# Designing a minibinder against ArdA

The target is the antirestriction protein ArdA from Bacillota, or possibly one domain of it.

Target sequence: MKNEIKIVIGSWGSYNECNERALGSEWLTLNDYDDWDEIAEELKKQGFILDGIDEELFVQDIENFIASNSVNWDYVHPQSLFELLKKSGVLDDDDKYEKSVIYCDIQGYEYWKQKVKDYDDAWDEDIYLYPDMDWYDLGYYFLHEVDCIAIPECLENYIDYERYGEQFSYDGFHEYDGGIAEIRG

Starting binder sequence: SKKLSPEERLLARVRKVLLQKQKMLGYSDDDVDDVMKELEEIFKGGSEKELRRSAKKLIKEVQ

Predicted complex (target, then binder):
Amino acid sequence: MKNEIKIVIGSWGSYNECNERALGSEWLTLNDYDDWDEIAEELKKQGFILDGIDEELFVQDIENFIASNSVNWDYVHPQSLFELLKKSGVLDDDDKYEKSVIYCDIQGYEYWKQKVKDYDDAWDEDIYLYPDMDWYDLGYYFLHEVDCIAIPECLENYIDYERYGEQFSYDGFHEYDGGIAEIRG
Amino acid sequence: SKKLSPEERLLARVRKVLLQKQKMLGYSDDDVDDVMKELEEIFKGGSEKELRRSAKKLIKEVQ
């Protein structure tokens, strides 16, 4: 199932003139467009004068991506955002979408933007998600399933899996709302 | 503590634009409040798209 990123595109020129376009575009689902020219044509259909008063655009509102108040969207060019999302593969891949939201929450939007600039659609290959795990689950998983450490039967009930798992926080593991994320880069 | 809905964010934007426009025209802040109350009543049964359409119309009518 795909996650759809939606924006309202604003115009500084129309905002400053206080005309009806000062409220921005209708909501646009970025996943529905192949390139910026298609979005520009939609804006023209809505009355935007892109070679005149409406040439300075901004992201006025955004849904189904990082929280609107975590980035100063007024200073983000909609074309640049769309091309970043396309380049990263986020608009076409639910796993990349989820990783982008988690990564931005942990490292920040500007770090994510740089990572995509450096690695294109491979930016997420060093990010691993452990959904529905807490530190106890991670500790158990790594001790028994990944590292396969043999534990004498008489000691199994004394293992503090949570404390063992929490040590991975020094090795690039971070909590997020749905589990634990490992960021190796 | 709850995040504003898209409709609430649109209403906040409408208020900003109306205040800007009324400064240019010399109207009081009380006139903006009356328009905002009207929009909030219209919205109770409508969608964000319908609210946006109504708000654009009101902004255009303010001369």

All structures and binding outcomes here are computer predictions, not measurements.

## 1. P6T

In the binder's first helix, Pro6 rests against target Trp27. True or false: P6T would favor binding relative to the starting design, our first template.

Prediction: False; binding is about the same, and the template stays. Threonine keeps the Trp27 contact and also reaches target Glu63, so either small residue seems to fit.

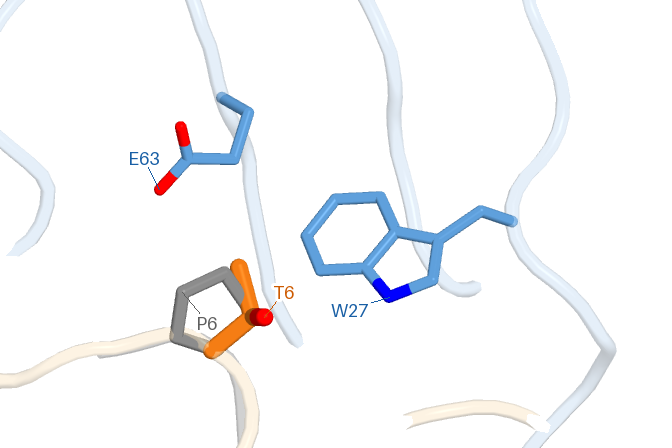
P6T beside target Trp27 and Glu63, with the old side chain gray, the new one orange and target residues blue. Throughout, dashed lines are the polar contacts of just the one model drawn; the text follows the consensus of the predictions, so the two can differ.

## 2. V17H

Binder Val17, in helix 1, nestles among target Tyr15, Cys18, Ala22 and Leu23. Is V17H an upgrade over the template?

Prediction: No, it is a large downgrade and is dropped. Histidine touches only Cys18 and Leu23. Its bulkier, polar ring probably fits poorly in this mostly nonpolar patch.

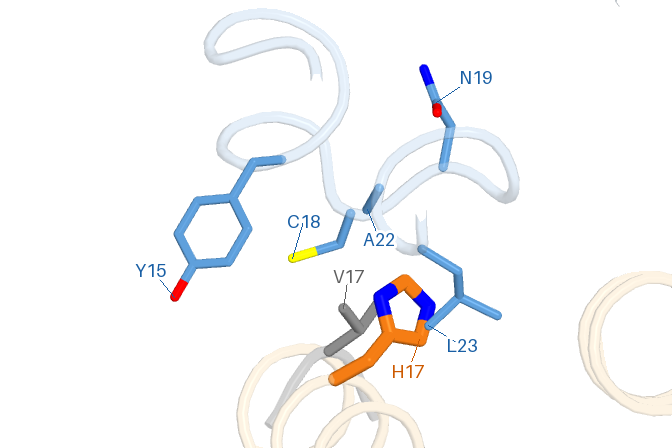
V17H among target Tyr15, Cys18, Ala22 and Leu23.

## 3. Q20M/K21M

In helix 1, binder Gln20 touches target Tyr15 and Cys18 and hydrogen-bonds to Tyr15's side chain and backbone. Binder Lys21 lies against Cys18 and bonds to its backbone. Is Q20M/K21M expected to keep, gain or lose binding?

Prediction: It likely loses binding, so the template stands. The methionines keep the packing, and Met20 adds target Asn16, but those hydrogen bonds vanish. That may explain the loss, though neither change is tested alone here.

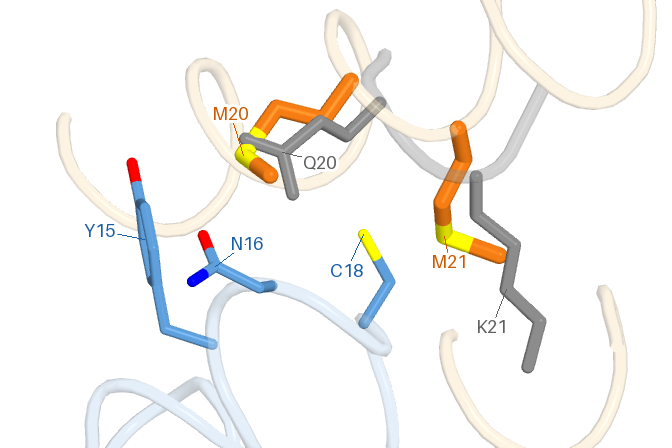
Q20M/K21M near target Tyr15, Asn16 and Cys18.

## 4. S54A

Binder Ser54, in helix 3, has no lasting contact with the target. True or false: S54A would favor binding relative to the template.

Prediction: False; binding is essentially unaffected, and serine stays. Alanine generally suits helices, but it makes no steady target contact either.

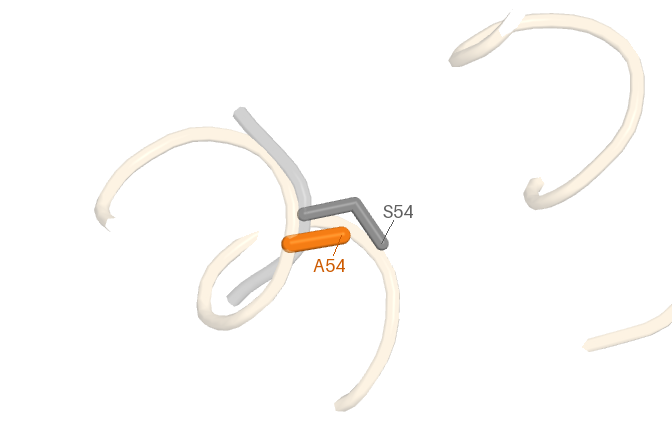
S54A, with no target residue near enough to draw.

## 5. E7K/K21A

In helix 1, binder Glu7 makes no steady target contact, while Lys21 touches target Cys18 and bonds to its backbone. Is E7K/K21A an upgrade over the template?

Prediction: Yes, and this variant becomes the template. Ala21 still touches Cys18, without the hydrogen bond, and Lys7 stays clear of the target. Elsewhere, binder Arg53 gains a salt bridge to target Glu26. Replacing a negative charge with a positive one may suit this acidic target, or a small residue may fit better at 21; the credit cannot be divided.

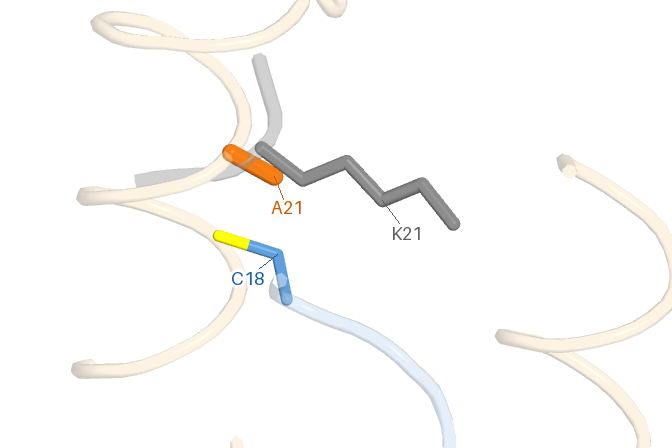
K21A beside target Cys18.

## 6. R13A/I59L

Binder Arg13, in helix 1, lies against target Tyr15 and Gln60 and bonds to the Ala22 backbone. Binder Ile59, in helix 3, touches target Asn19, Glu20 and Leu23. Should R13A/I59L keep, gain or lose binding?

Prediction: It likely loses a great deal and is discarded. The variant cannot be placed on the target with confidence. Losing arginine's reach and hydrogen bonding is a plausible cause, but leucine's different branching could contribute.

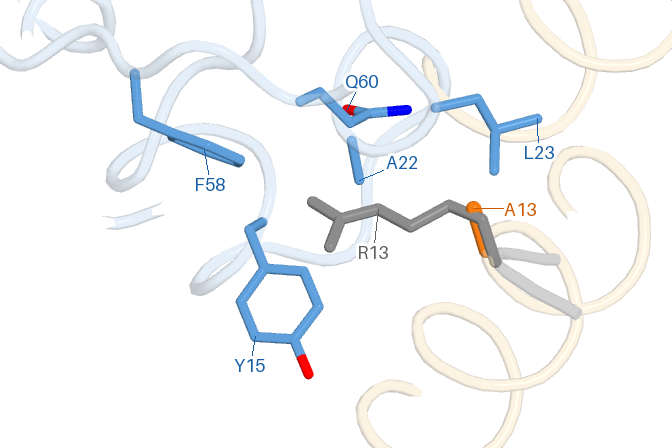
R13A laid onto the template's pose, near target Tyr15, Ala22, Leu23 and Gln60.

## 7. Q20M/M24K

Binder Gln20 hydrogen-bonds to target Tyr15 and touches Cys18. One helical turn along, Met24 has no steady target contact in this template. True or false: Q20M/M24K would favor binding.

Prediction: False; it disfavors binding, and the template stays. Lys24 bonds to the backbone of target Asn16, but Met20 only packs against Tyr15 and Cys18. The missing bonds to Tyr15 may outweigh the new one.

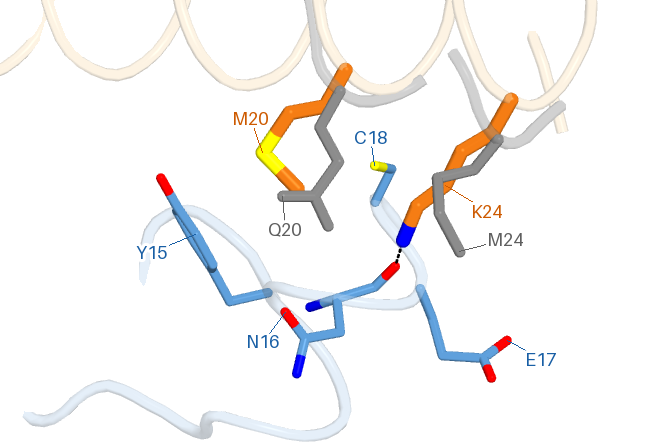
Q20M/M24K near target Tyr15, Asn16, Glu17 and Cys18.

## 8. S54A

Binder Ser54 still makes no steady target contact in the template carrying E7K/K21A. Is S54A an upgrade in this setting?

Prediction: No, it is a sideways move and is not kept. No contacts shift, which fits a position outside the interface.

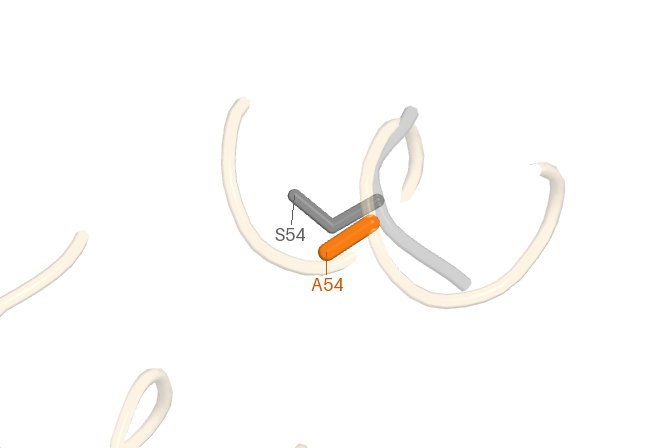
S54A, with no target residue within drawing range.

## 9. R53K/K56T

In helix 3, binder Arg53 forms a salt bridge with target Glu26. Binder Lys56 touches target Glu20 and Leu23 and bonds to the Gly24 backbone. Is R53K/K56T expected to keep, gain or lose binding?

Prediction: It likely loses heavily, leaving the template in place. Lys53 has no steady partner, and Thr56 retains only Glu20. Both side chains may be too short for the old contacts, though their effects cannot be separated.

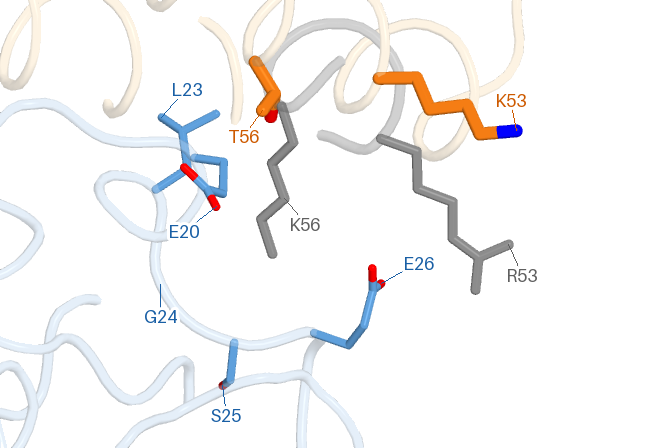
R53K/K56T near target Glu20, Leu23, Gly24 and Glu26.

## 10. K56Y

Binder Lys56 stretches past target Glu20 and Leu23 to bond with the Gly24 backbone. True or false: K56Y would favor binding relative to the template.

Prediction: False; it strongly disfavors binding and is dropped. Tyrosine keeps only Glu20, and binder Arg13 loses its hold on target Tyr15 and Ala22. Since threonine also gives up Leu23 and Gly24, this acidic stretch probably suits a flexible, positively charged side chain.

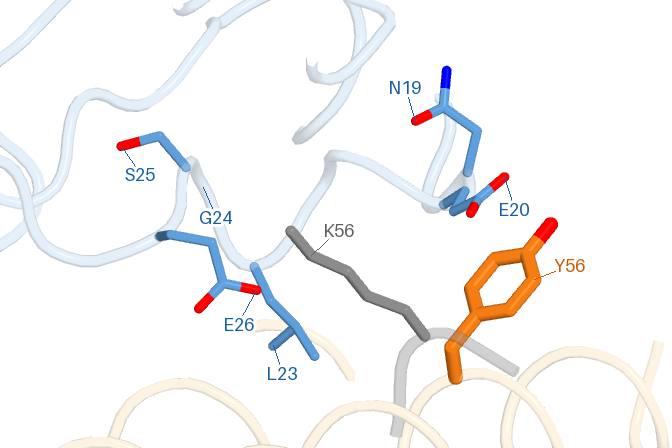
K56Y near target Glu20, Leu23, Gly24 and Glu26.

## 11. Q20F/G26N

Binder Gln20 bonds to target Tyr15 and touches Cys18, while binder Gly26 sits in a loop without steady target contact. Is Q20F/G26N an upgrade over the template?

Prediction: No, it is a steep downgrade and is set aside. Phe20 meets target Tyr15 and Asn16 but loses the hydrogen bonds and Cys18. Asn26 makes no lasting contact. The ring may be a poor substitute for an amide, though removing glycine could also strain the loop.

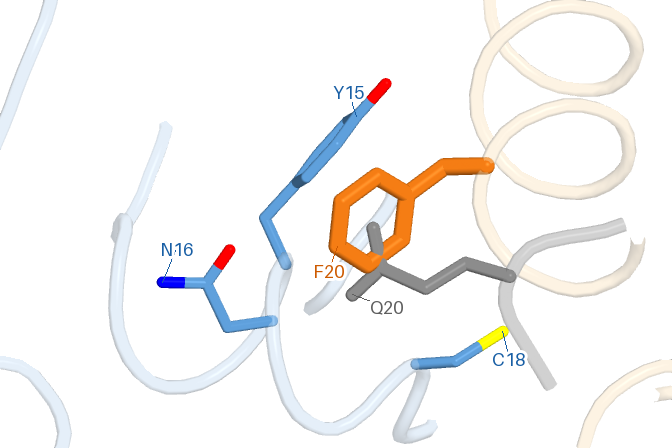
Q20F beside target Tyr15, Asn16 and Cys18.

## 12. E48D/R52M

In helix 3, binder Glu48 touches and hydrogen-bonds to target Trp27. Binder Arg52 contacts target Val8 and Glu26 and bonds to the backbones of Leu23 and Ser25. Should E48D/R52M keep, gain or lose binding?

Prediction: It likely suffers a large loss, so the template holds. No reliable bound arrangement emerges. Methionine cannot donate arginine's hydrogen bonds, and aspartate may fall short of Trp27; either or both could be responsible.

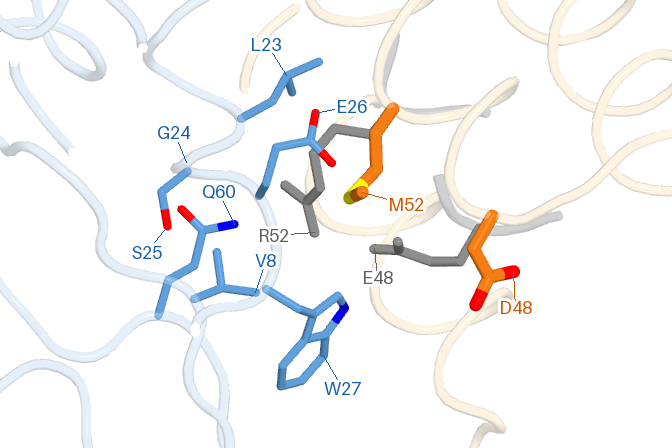
E48D/R52M laid onto the template's pose, near target Val8, Leu23, Ser25, Glu26 and Trp27.

## 13. Q63N

Gln63, at the binder's C-terminal tip, bonds to the backbone of target Cys18. True or false: Q63N would favor binding relative to the template.

Prediction: False; it disfavors binding, and glutamine stays. Asparagine keeps the bond, so the local contact does not explain the result. The shorter side chain may nudge the binder, whose Gln20 loses its bond to the target's Tyr15 backbone.

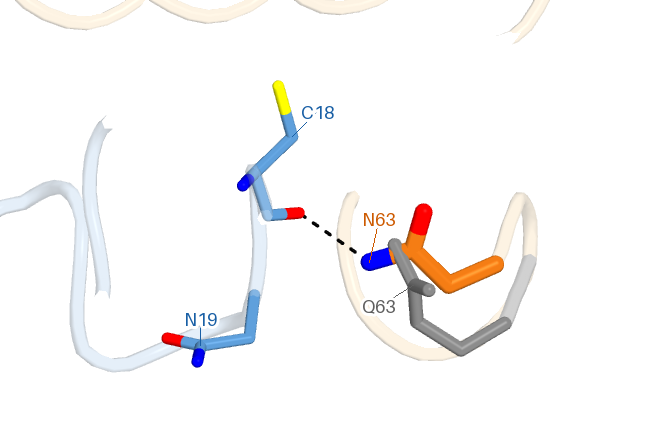
Q63N beside target Cys18 and Asn19.

## 14. Q20I

Binder Gln20 both packs against target Tyr15 and Cys18 and hydrogen-bonds to Tyr15. Is Q20I an upgrade over the template?

Prediction: No, it is a large downgrade and is discarded. Isoleucine touches the same residues but cannot make those bonds. Methionine and phenylalanine share that limitation, suggesting that packing alone is not enough here.

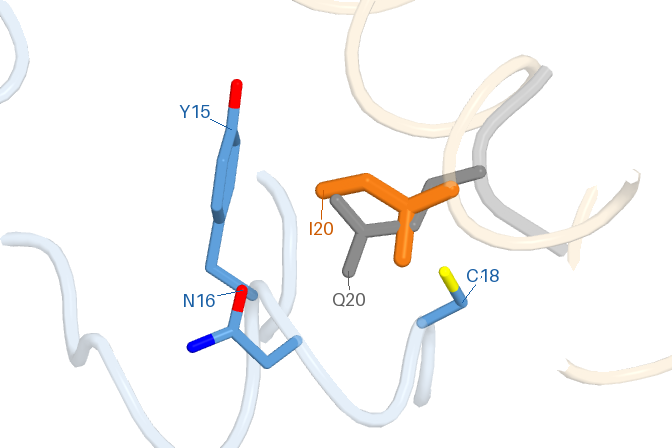
Q20I beside target Tyr15, Asn16 and Cys18.

## 15. M24K

Binder Met24, late in helix 1, has no steady target contact in the template. Is M24K alone expected to keep, gain or lose binding?

Prediction: It likely gains binding and becomes the template. Lys24 bonds to the backbone of target Asn16, and binder Arg13 gains a hydrogen bond to target Gln60. Lysine's long reach and charged tip probably suit this polar edge. The result also points to Q20M as the harmful change in variant 7.

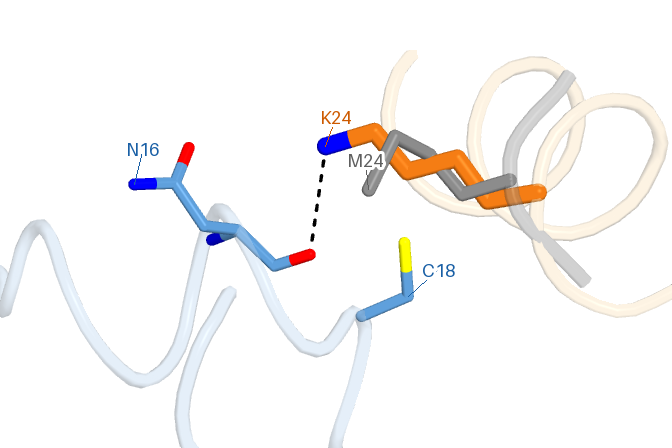
M24K near target Asn16 and Cys18.

## 16. A21M

Binder Ala21, in helix 1, rests against target Cys18. True or false: A21M would favor binding relative to the template.

Prediction: False; it disfavors binding, and alanine stays. Methionine touches only the same Cys18, while binder Arg13 and Arg52 lose some target contacts. The extra bulk may shift the binder without adding anything useful.

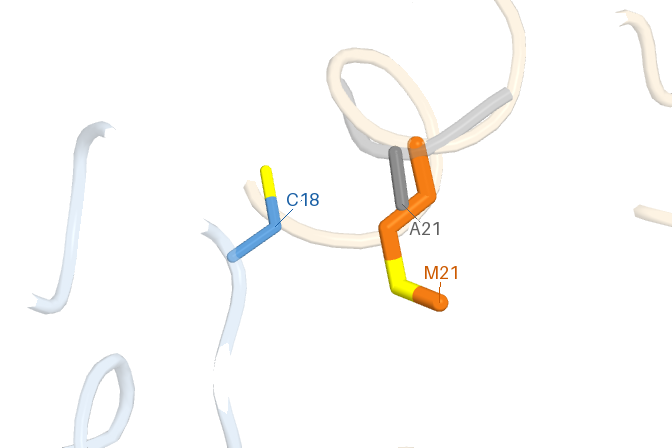
A21M beside target Cys18.

## The resulting design

The best design is variant 15, carrying E7K/K21A/M24K. It is predicted to bind better than the starting design, and its interface is modelled with confidence.

Final binder sequence: SKKLSPKERLLARVRKVLLQAQKKLGYSDDDVDDVMKELEEIFKGGSEKELRRSAKKLIKEVQ

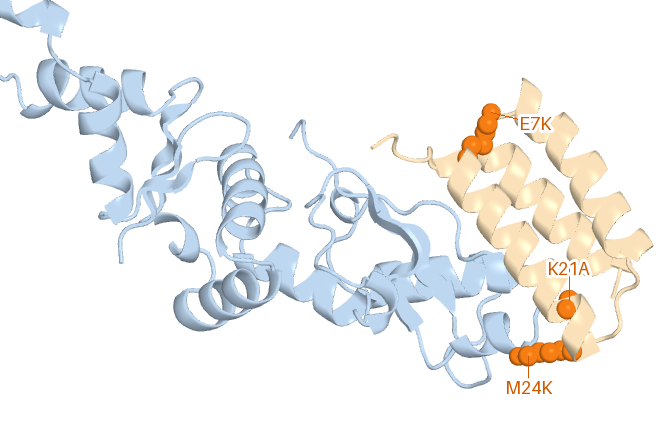
The final complex, with the target pale blue, the binder pale orange and the changed side chains as orange spheres.

## What this target wants

The predictions favor a binder whose first and third helices cover target Leu23 and its neighbors. A compact nonpolar residue suits binder position 17, with Val14 and Ile59 also touching Leu23. Alanine is preferred to methionine at 21, against target Cys18.

Around that patch, the predictions favor long polar side chains that reach the target's backbone: binder Gln20 to Tyr15, Lys24 to Asn16, Lys56 to Gly24 and Gln63 to Cys18. Binder Arg13 bonds similarly to Ala22, Arg52 to Leu23 and Ser25, and Glu48 to the Trp27 side chain. These look worth keeping, though they are changed only in paired variants. Binder Arg9, never varied, forms salt bridges with target Asp61 and Glu63.

The changes to avoid, by these predictions, are histidine at binder position 17, nonpolar residues at 20, tyrosine and perhaps threonine at 56, and a shorter amide at 63. Positions 6 and 54 appear to tolerate the small substitutions tried.